# Minibinder mutations against a DUF5615 domain-containing protein

The target was a DUF5615 domain-containing protein from candidate division MSBL1.

Target sequence: MMSGRILVDINVPREVCERLEEVGYDVIYLTEVLPGDIEDEEILKWMEDNQTPILTRDKDFPENGGDLKITISSESCVKLTRRALRKLLDKQIFPNPLRGSWNAKKGKV

Starting binder sequence: GPSKRILRRLLRFLTLLVDIANEGFEKISPEALAAAADFIERFFNEHKGLMDPNSPAFKEFVRKLRRLKRRIRRAQRRERRRQ

Structure prediction before any mutation:
């Protein structure tokens, strides 16, 4: 079973990303997979090619992201996390609770 | 061990589902939440043989899941009545 994958924009707090990882989402940081000066069009292409939604706090992120655009807004990381999860579940993007329970490199105590 | 880690993750996820349900079904469809509950239940059933059924976490998971499913069923009945 594969974990739901989420591309996260730099404006999403690390704490929110960590909470999503803790329940088993495959969180991919935008800054780690695409150059910082990349055009929005290339981000959209990456999302479509990888069938991976973007989680962002930028309401102005291009609307032609459609079902792959998940916008969140709140003053607190707890509420941001809950809103992100609610929107992911509404799109039936589920975590894998087993993600990271086995270390492929080696088992550690 | 691994069984404790899996149960802890399942309980964490279930707790978030309950929090979402507490905010109301106008913000998430009962069908979406039902799919999530079914998903987590399948994982639990697949791994429960490795878990201690007498542990507080195991009992809490079962209690919360049962309660969540009842709330979803009530919300689904409300939707049927409106149609």
């Amino acid at each position: 079973m594969m974990s739901g994958r989420i591309l996260v924009d730099i404006n999403v707090p690390r704490e929110v990303c960590e909470r999503l990882e803790e329940v088993g989402y495959d969180v991919i940081y935008l800054t780690e997979v695409l150059p910082g000066d990349i055009e929005d069009e290339e981000i959209l292409k990456w999302m479509e090619d990888n069938q991976t939604p973007i989680l962002t706090r930028d309401k102005d992120f291009p609307e032609n992201g459609g079902d792959l655009k998940i916008t969140i807004s709140s003053e607190s990381c707890v509420k941001l996390t809950r809103r992100a999860l609610r929107k992911l579940l509404d799109k039936q993007i589920f975590p894998n609770p087993l993600r990271g329970s086995w270390n492929a490199k080696k088992g550690k105590v | 061990g691994p069984s404790k880690r899996i149960l802890r993750r399942l309980l964490r996820f279930l707790t978030l589902l309950v929090d979402i349900a507490n905010e109301g079904f106008e913000k998430i469809s009962p069908e979406a939440l039902a799919a999530a509950a079914d998903f987590i239940e399948r994982f639990f059933n697949e791994h429960k043989g490795l878990m201690d059924p007498n542990s507080p976490a195991f009992k809490e998971f079962v209690r919360k899941l049962r309660r969540l499913k009842r709330r979803i069923r009530r919300a689904q009945r409300r939707e049927r009545r409106r149609q």

All structures and binding effects here were computed, and await confirmation by experiment.

1. R9L+L10V changed the binder's first helix, where R9 had hydrogen-bonded to the backbone of target E22, P97 and R99, and both residues had rested on P97. The pair was likely a setback for predicted binding and was dropped. The variant could not be placed reliably on the target. Leucine cannot replace arginine's side-chain hydrogen bonds, though shortening L10 may also have mattered.

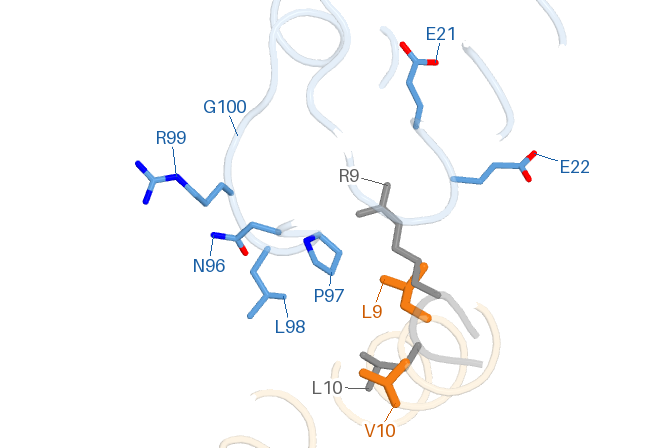
R9L+L10V near target E22, P97 and R99, with old side chains in gray, new ones in orange and target residues in blue. Each close-up shows one of several predicted models, with close polar atoms joined by dashes; the discussion ignores those that don't recur across predictions.

2. A36L enlarged an alanine in the binder's second helix that had touched target L89. The variant showed essentially unchanged predicted binding and was not kept. Leucine reached target F94 as well as L89, but the binder shifted and its R9 lost hydrogen bonds to the backbone of target P97 and R99. The gains and losses may have cancelled.

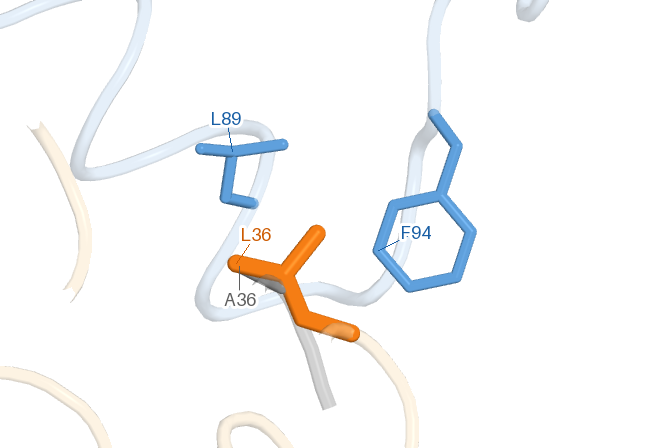
A36L beside target L89 and F94.

3. I20V+F43N altered both helices. Binder I20 had lain against target L85 and R86, and F43 against target M1, N96, P97 and L98. Placed in the parent sequence, the pair seemed inconsequential for predicted binding and was not adopted. V20 kept its partners and added target R82, while N43 retained only P97. Added packing, including binder I28 on target L89, perhaps offset the missing ring.

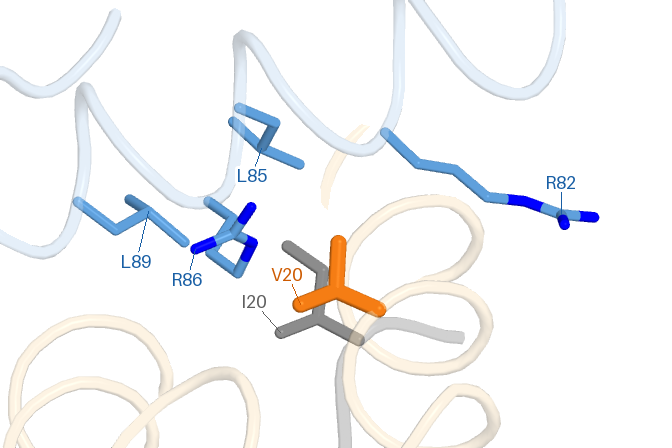
I20V among target R82, L85, R86 and L89.

4. S29Y+F43H replaced a binder loop serine that had grazed target D90, along with the phenylalanine covering target M1 and N96 through L98. In silico, the pair made no appreciable difference to affinity, and the parent sequence stayed. Y29 still only brushed D90, and H43 held on to P97 alone. In this background, the broader contacts of F43 appeared dispensable.

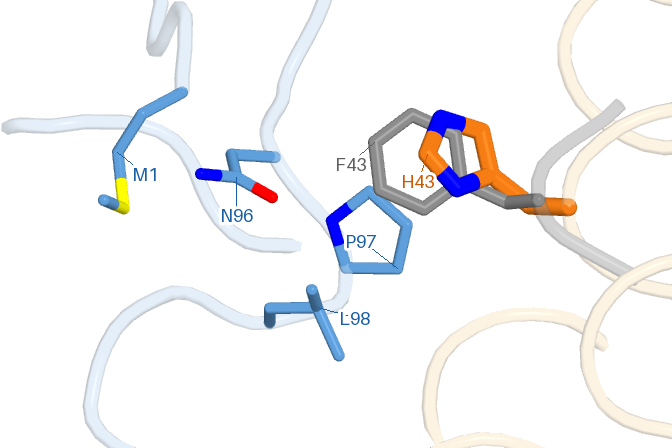
F43H with target M1, N96, P97 and L98.

5. I6A trimmed a residue in the binder's first helix that had leaned on target L98. Predicted binding by the variant surpassed that of the parent sequence, and I6A was carried forward. Alanine had no stable partner, but the binder moved, bringing its F13, L17 and I20 against target E22, P95 and L89, respectively. Removing bulk may have let the helix settle better along its length.

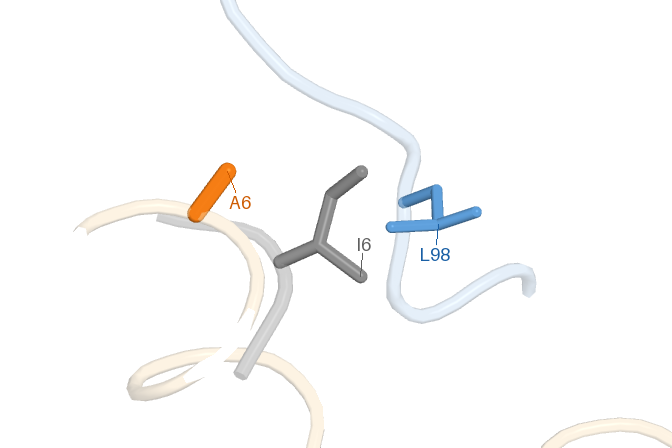
I6A next to target L98.

6. L16F+F43A+H47Y changed binder residues that had touched target L85 (from L16), M1 and N96 through L98 (from F43), and L98 (from H47). The combination was likely a major setback for predicted binding and was discarded. No dependable model of the complex emerged. Losing the F43 ring was a plausible cause, but its effect could not be separated from those of the enlarged side chains.

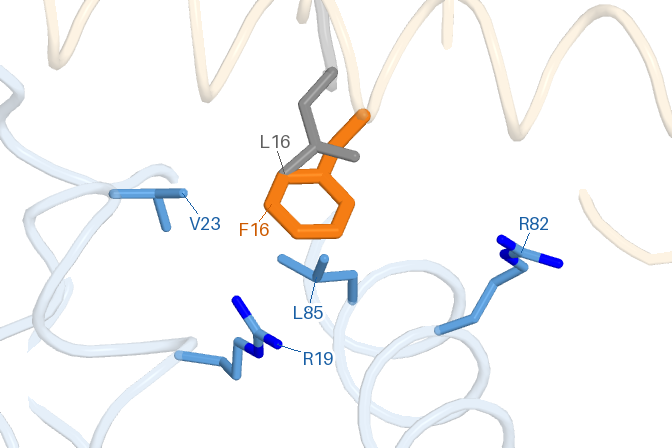
L16F near target R19, V23, R82 and L85.

7. F43N, now the sole change to the parent sequence, put a small polar amide where the ring had met target M1, N96, P97 and L98. The variant showed greatly reduced predicted binding and was rejected. Its position on the target was uncertain. The same mutation had been tolerated alongside I20V before I6A, so the repositioned binder had probably come to depend on the nonpolar packing of F43.

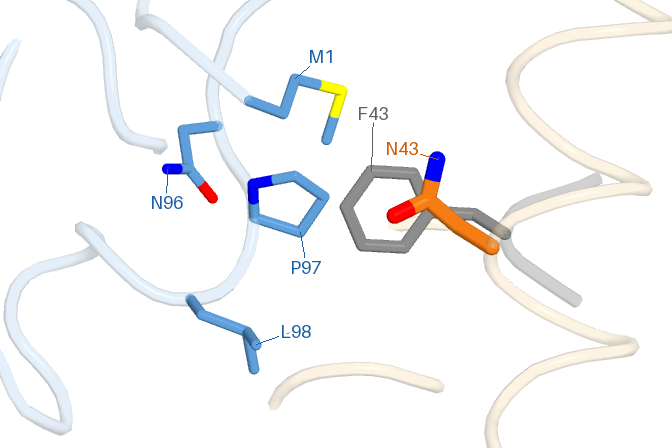
F43N facing target M1, N96, P97 and L98.

8. A36F introduced a ring at a binder alanine that by now touched target F94. In the parent sequence, it seemed highly unfavorable to predicted binding, and alanine stayed. The model gave no trustworthy bound arrangement. Since leucine had earlier been accommodated with a shift of the binder, the larger, more rigid phenylalanine probably exceeded the available room.

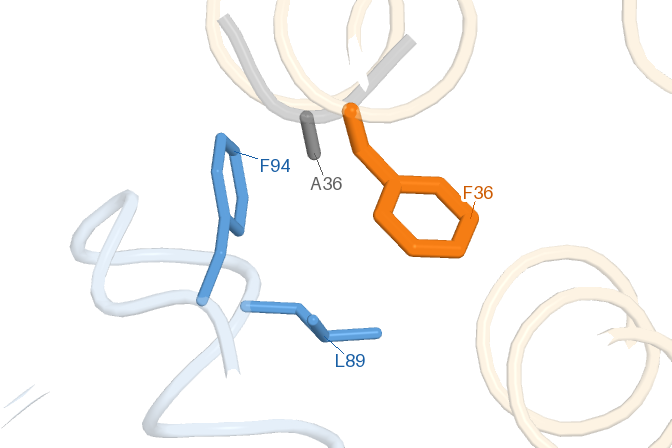
A36F beside target L89 and F94.

9. D19H+I20Y changed neighbors in the binder's first helix. D19 had scarcely reached target R82, whereas I20 had nestled among target R82, L85, R86 and L89. In silico, the pair lowered affinity, and it was not kept. H19 remained peripheral, and Y20 touched only R82 and L85 as the binder shifted. Tyrosine may have fitted poorly in this background, or removing a negative charge near R82 may have been costly.

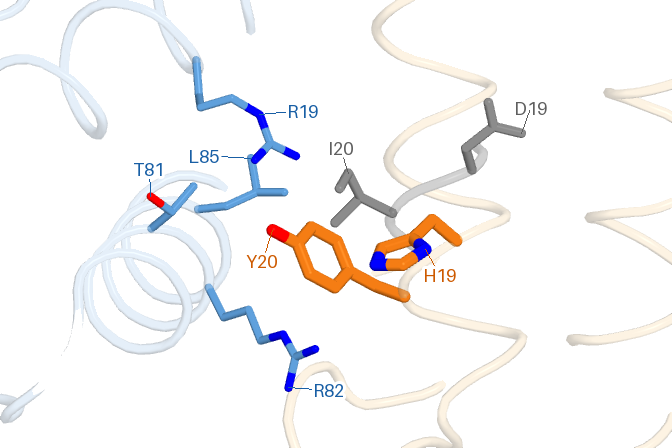
D19H+I20Y near target R19, T81, R82 and L85, with the old binder superimposed on the new pose.

10. F13A+E23D+F39M reduced three binder side chains. F13 had touched target E22 and V23, E23 had formed a salt bridge with target R82, and F39 had lain on target F94 and P95. Predicted binding surpassed that of the parent sequence, and all three mutations were carried forward. A13 only skimmed target V23 and P97, D23 preserved the salt bridge, and M39 kept F94. Binder L14 and A32 gained contact with target P97 and Q92, respectively. Less bulk may have improved the fit, though no single mutation could be credited.

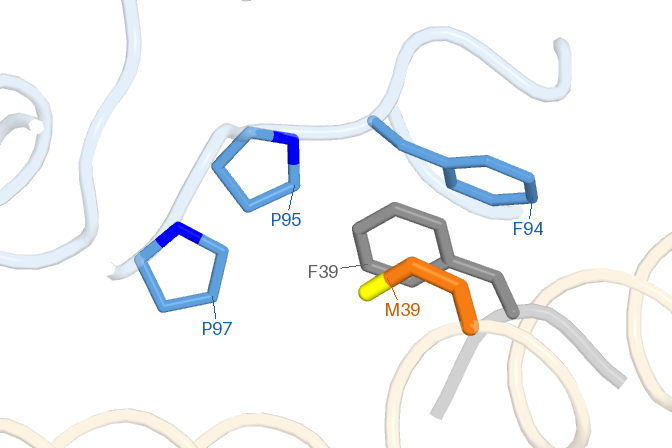
F39M with target F94, P95 and P97.

11. I20Y+M39L replaced the binder isoleucine lying against target R82, L85, R86 and L89 and the methionine on target F94. The pair was likely an improvement in predicted binding and joined the parent sequence. Y20 spanned target R19, T81, R82 and L85, L39 reached target M1, F94 and P97, and binder R12 gained a salt bridge to target E22. Tyrosine can lie along arginine side chains, and leucine suits a nonpolar patch, so either may have helped. The contrast with variant 9 could have reflected the trimmed background, the retained D19 or M39L itself.

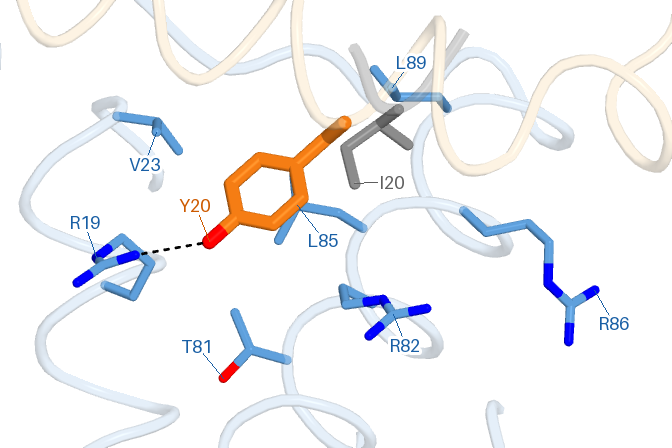
I20Y among target R19, T81, R82, L85 and their neighbors.

12. G24D+E31L+L39A changed binder G24 and E31, which had lightly brushed target R86 and Q92, respectively, and the leucine touching target M1, F94 and P97. The variant showed sharply reduced predicted binding and was dropped. D24 formed a salt bridge with target R82 and leaned on R86, while L31 stayed marginal. A39 had no lasting contact, and binder P2, A6 and L10 all lost target W102. The missing leucine packing probably outweighed the new charge pair.

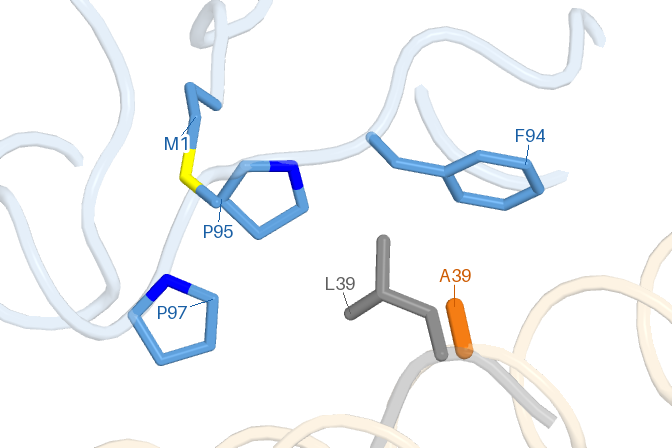
L39A opposite target M1, F94, P95 and P97.

13. P2I+F43A replaced a proline near the binder's N terminus that had rested on target W102, together with the ring covering target M1 and N96 through L98. Placed in the parent sequence, the pair seemed strongly unfavorable to predicted binding and was not retained. No reliable placement was found. The result fitted a continuing need for F43, although P2I may have contributed.

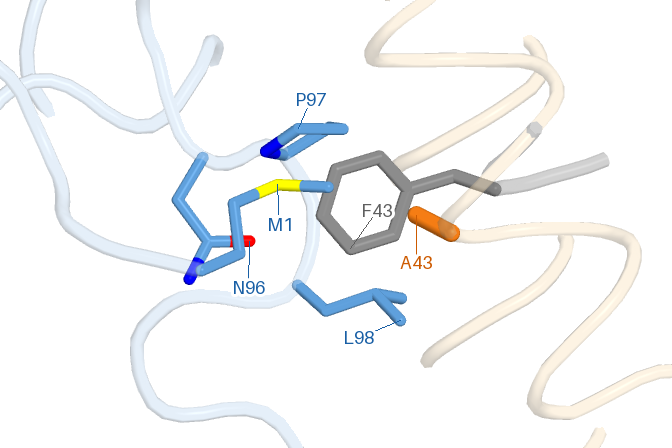
F43A with target M1, N96, P97 and L98.

14. L10F+G24D+H47Y enlarged three binder residues. L10 had touched target P97, L98 and W102, G24 had grazed target R86, and H47 had met target L98 and W102. In silico, affinity was about the same, so the parent sequence stood. Both new rings kept the existing partners, and F10 added a backbone hydrogen bond with target S101. D24 touched R86 and formed a salt bridge to target R82 while binder D23 lost its own, suggesting that the charge pair had merely moved.

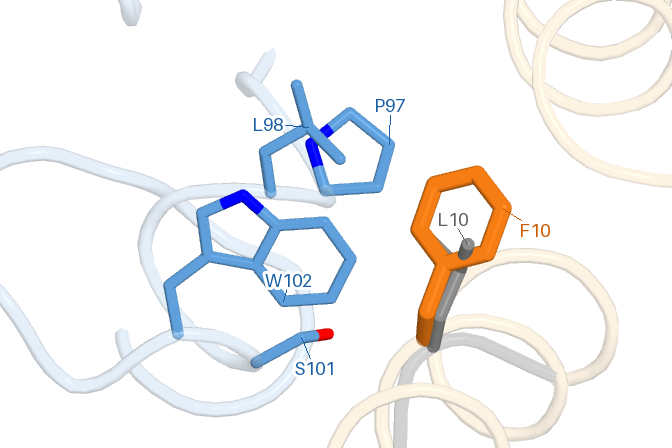
L10F near target P97, L98, S101 and W102.

15. L17Q+L39W exchanged two binder leucines, L17 on target V23 and P95, and L39 on target M1, F94 and P97. Predicted binding by the variant trailed that of the parent sequence, and both leucines stayed. Q17 kept its partners and hydrogen-bonded to the V23 backbone. W39 bonded to the P95 backbone and kept F94, but lost M1 and P97. The new hydrogen bonds apparently did not repay the lost packing or the cost of burying polar groups.

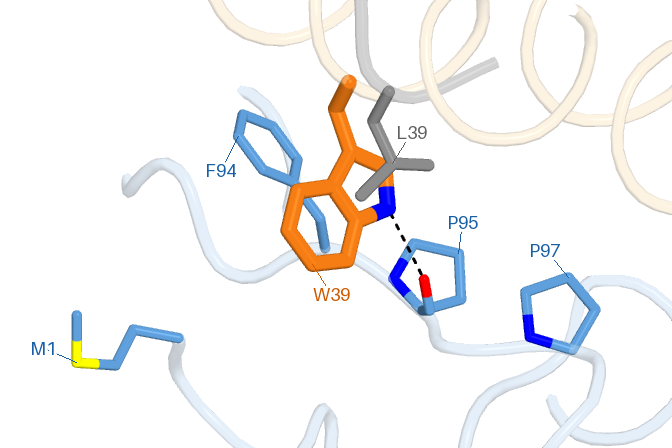
L39W beside target M1, F94, P95 and P97.

16. L39Q+H47I changed the binder leucine on target M1, F94 and P97 and the histidine on target L98 and W102. The pair was likely a severe setback for predicted binding and was discarded. Q39 kept M1 and F94 but lost P97, I47 touched only W102, and binder A6 and R9 parted from target W102 and S101, respectively. An amide probably suited the nonpolar patch poorly, though losing the ring at position 47 may also have hurt.

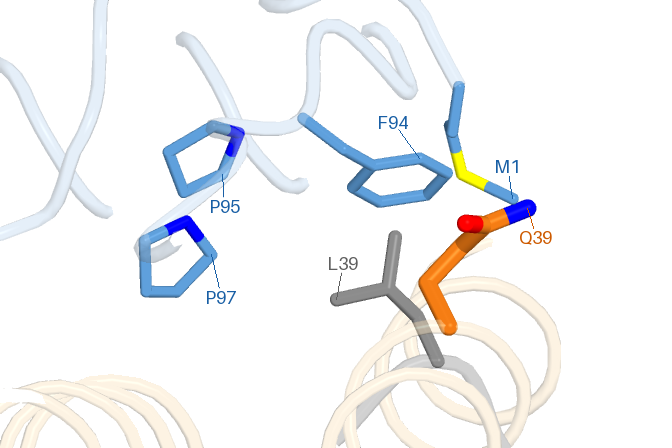
L39Q facing target M1, F94, P95 and P97.

17. L10M+L17Y+A36S altered binder residues that had touched target P97, L98 and W102 (from L10), V23 and P95 (from L17), and F94 (from A36). The variant showed much weaker predicted binding and was rejected. M10 retained only L98, Y17 traded V23 for target L89, and S36 made just glancing contact with L89 and F94. Binder Y20 also lost target R19, and binder I28 and A32 lost target D90. Packing seemed to have loosened widely, with no one mutation clearly responsible.

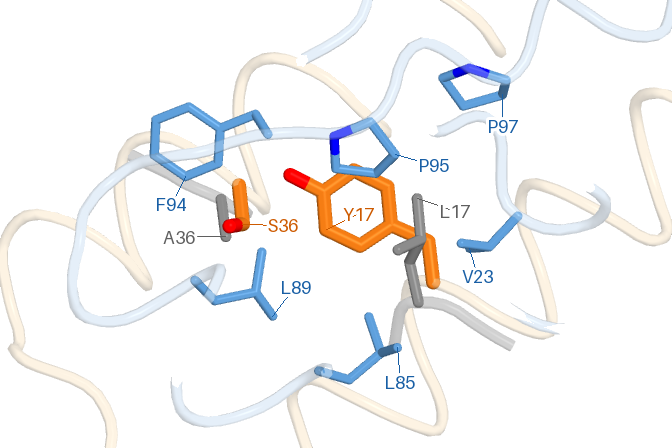
L17Y+A36S among target V23, L89, F94, P95 and nearby residues.

The best design was variant 11, which carried I6A+F13A+I20Y+E23D+F39L relative to the start. It was predicted to bind far better than the starting binder, and its interface was modelled with confidence.

Final binder sequence: GPSKRALRRLLRALTLLVDYANDGFEKISPEALAAAADLIERFFNEHKGLMDPNSPAFKEFVRKLRRLKRRIRRAQRRERRRQ

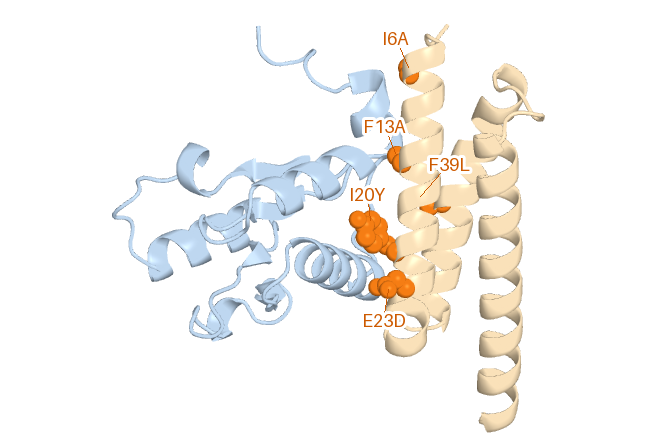
The whole final complex, with the target in pale blue, the binder in pale orange and side chains that differ from the start as orange spheres.

Overall, the predictions favored nonpolar coverage of target M1, F94 through L98, and W102. In the binder's second helix, that meant leucine at 39, phenylalanine at 43 once I6A was present, and a small alanine at 36. Histidine at 47 covered target L98 and W102, as did tyrosine in one tolerated combination. In the first helix, leucines at 10 and 17 extended the coverage from target W102 to V23, while alanine at 6, and at 13 as part of a combination, appeared to leave the helix room to settle.

Around target R82, the predictions favored an acidic residue at binder position 23, and tyrosine at 20 when it came with L39 in the trimmed background. A second acid at 24 brought no evident gain. They argued against phenylalanine at 36 and against small replacements for F43 after I6A. With less certainty, because these mutations came in groups, they also disfavored alanine, glutamine or tryptophan at 39, glutamine or tyrosine at 17, and R9L+L10V. New hydrogen bonds or salt bridges did not rescue variants that gave up nonpolar packing at position 39.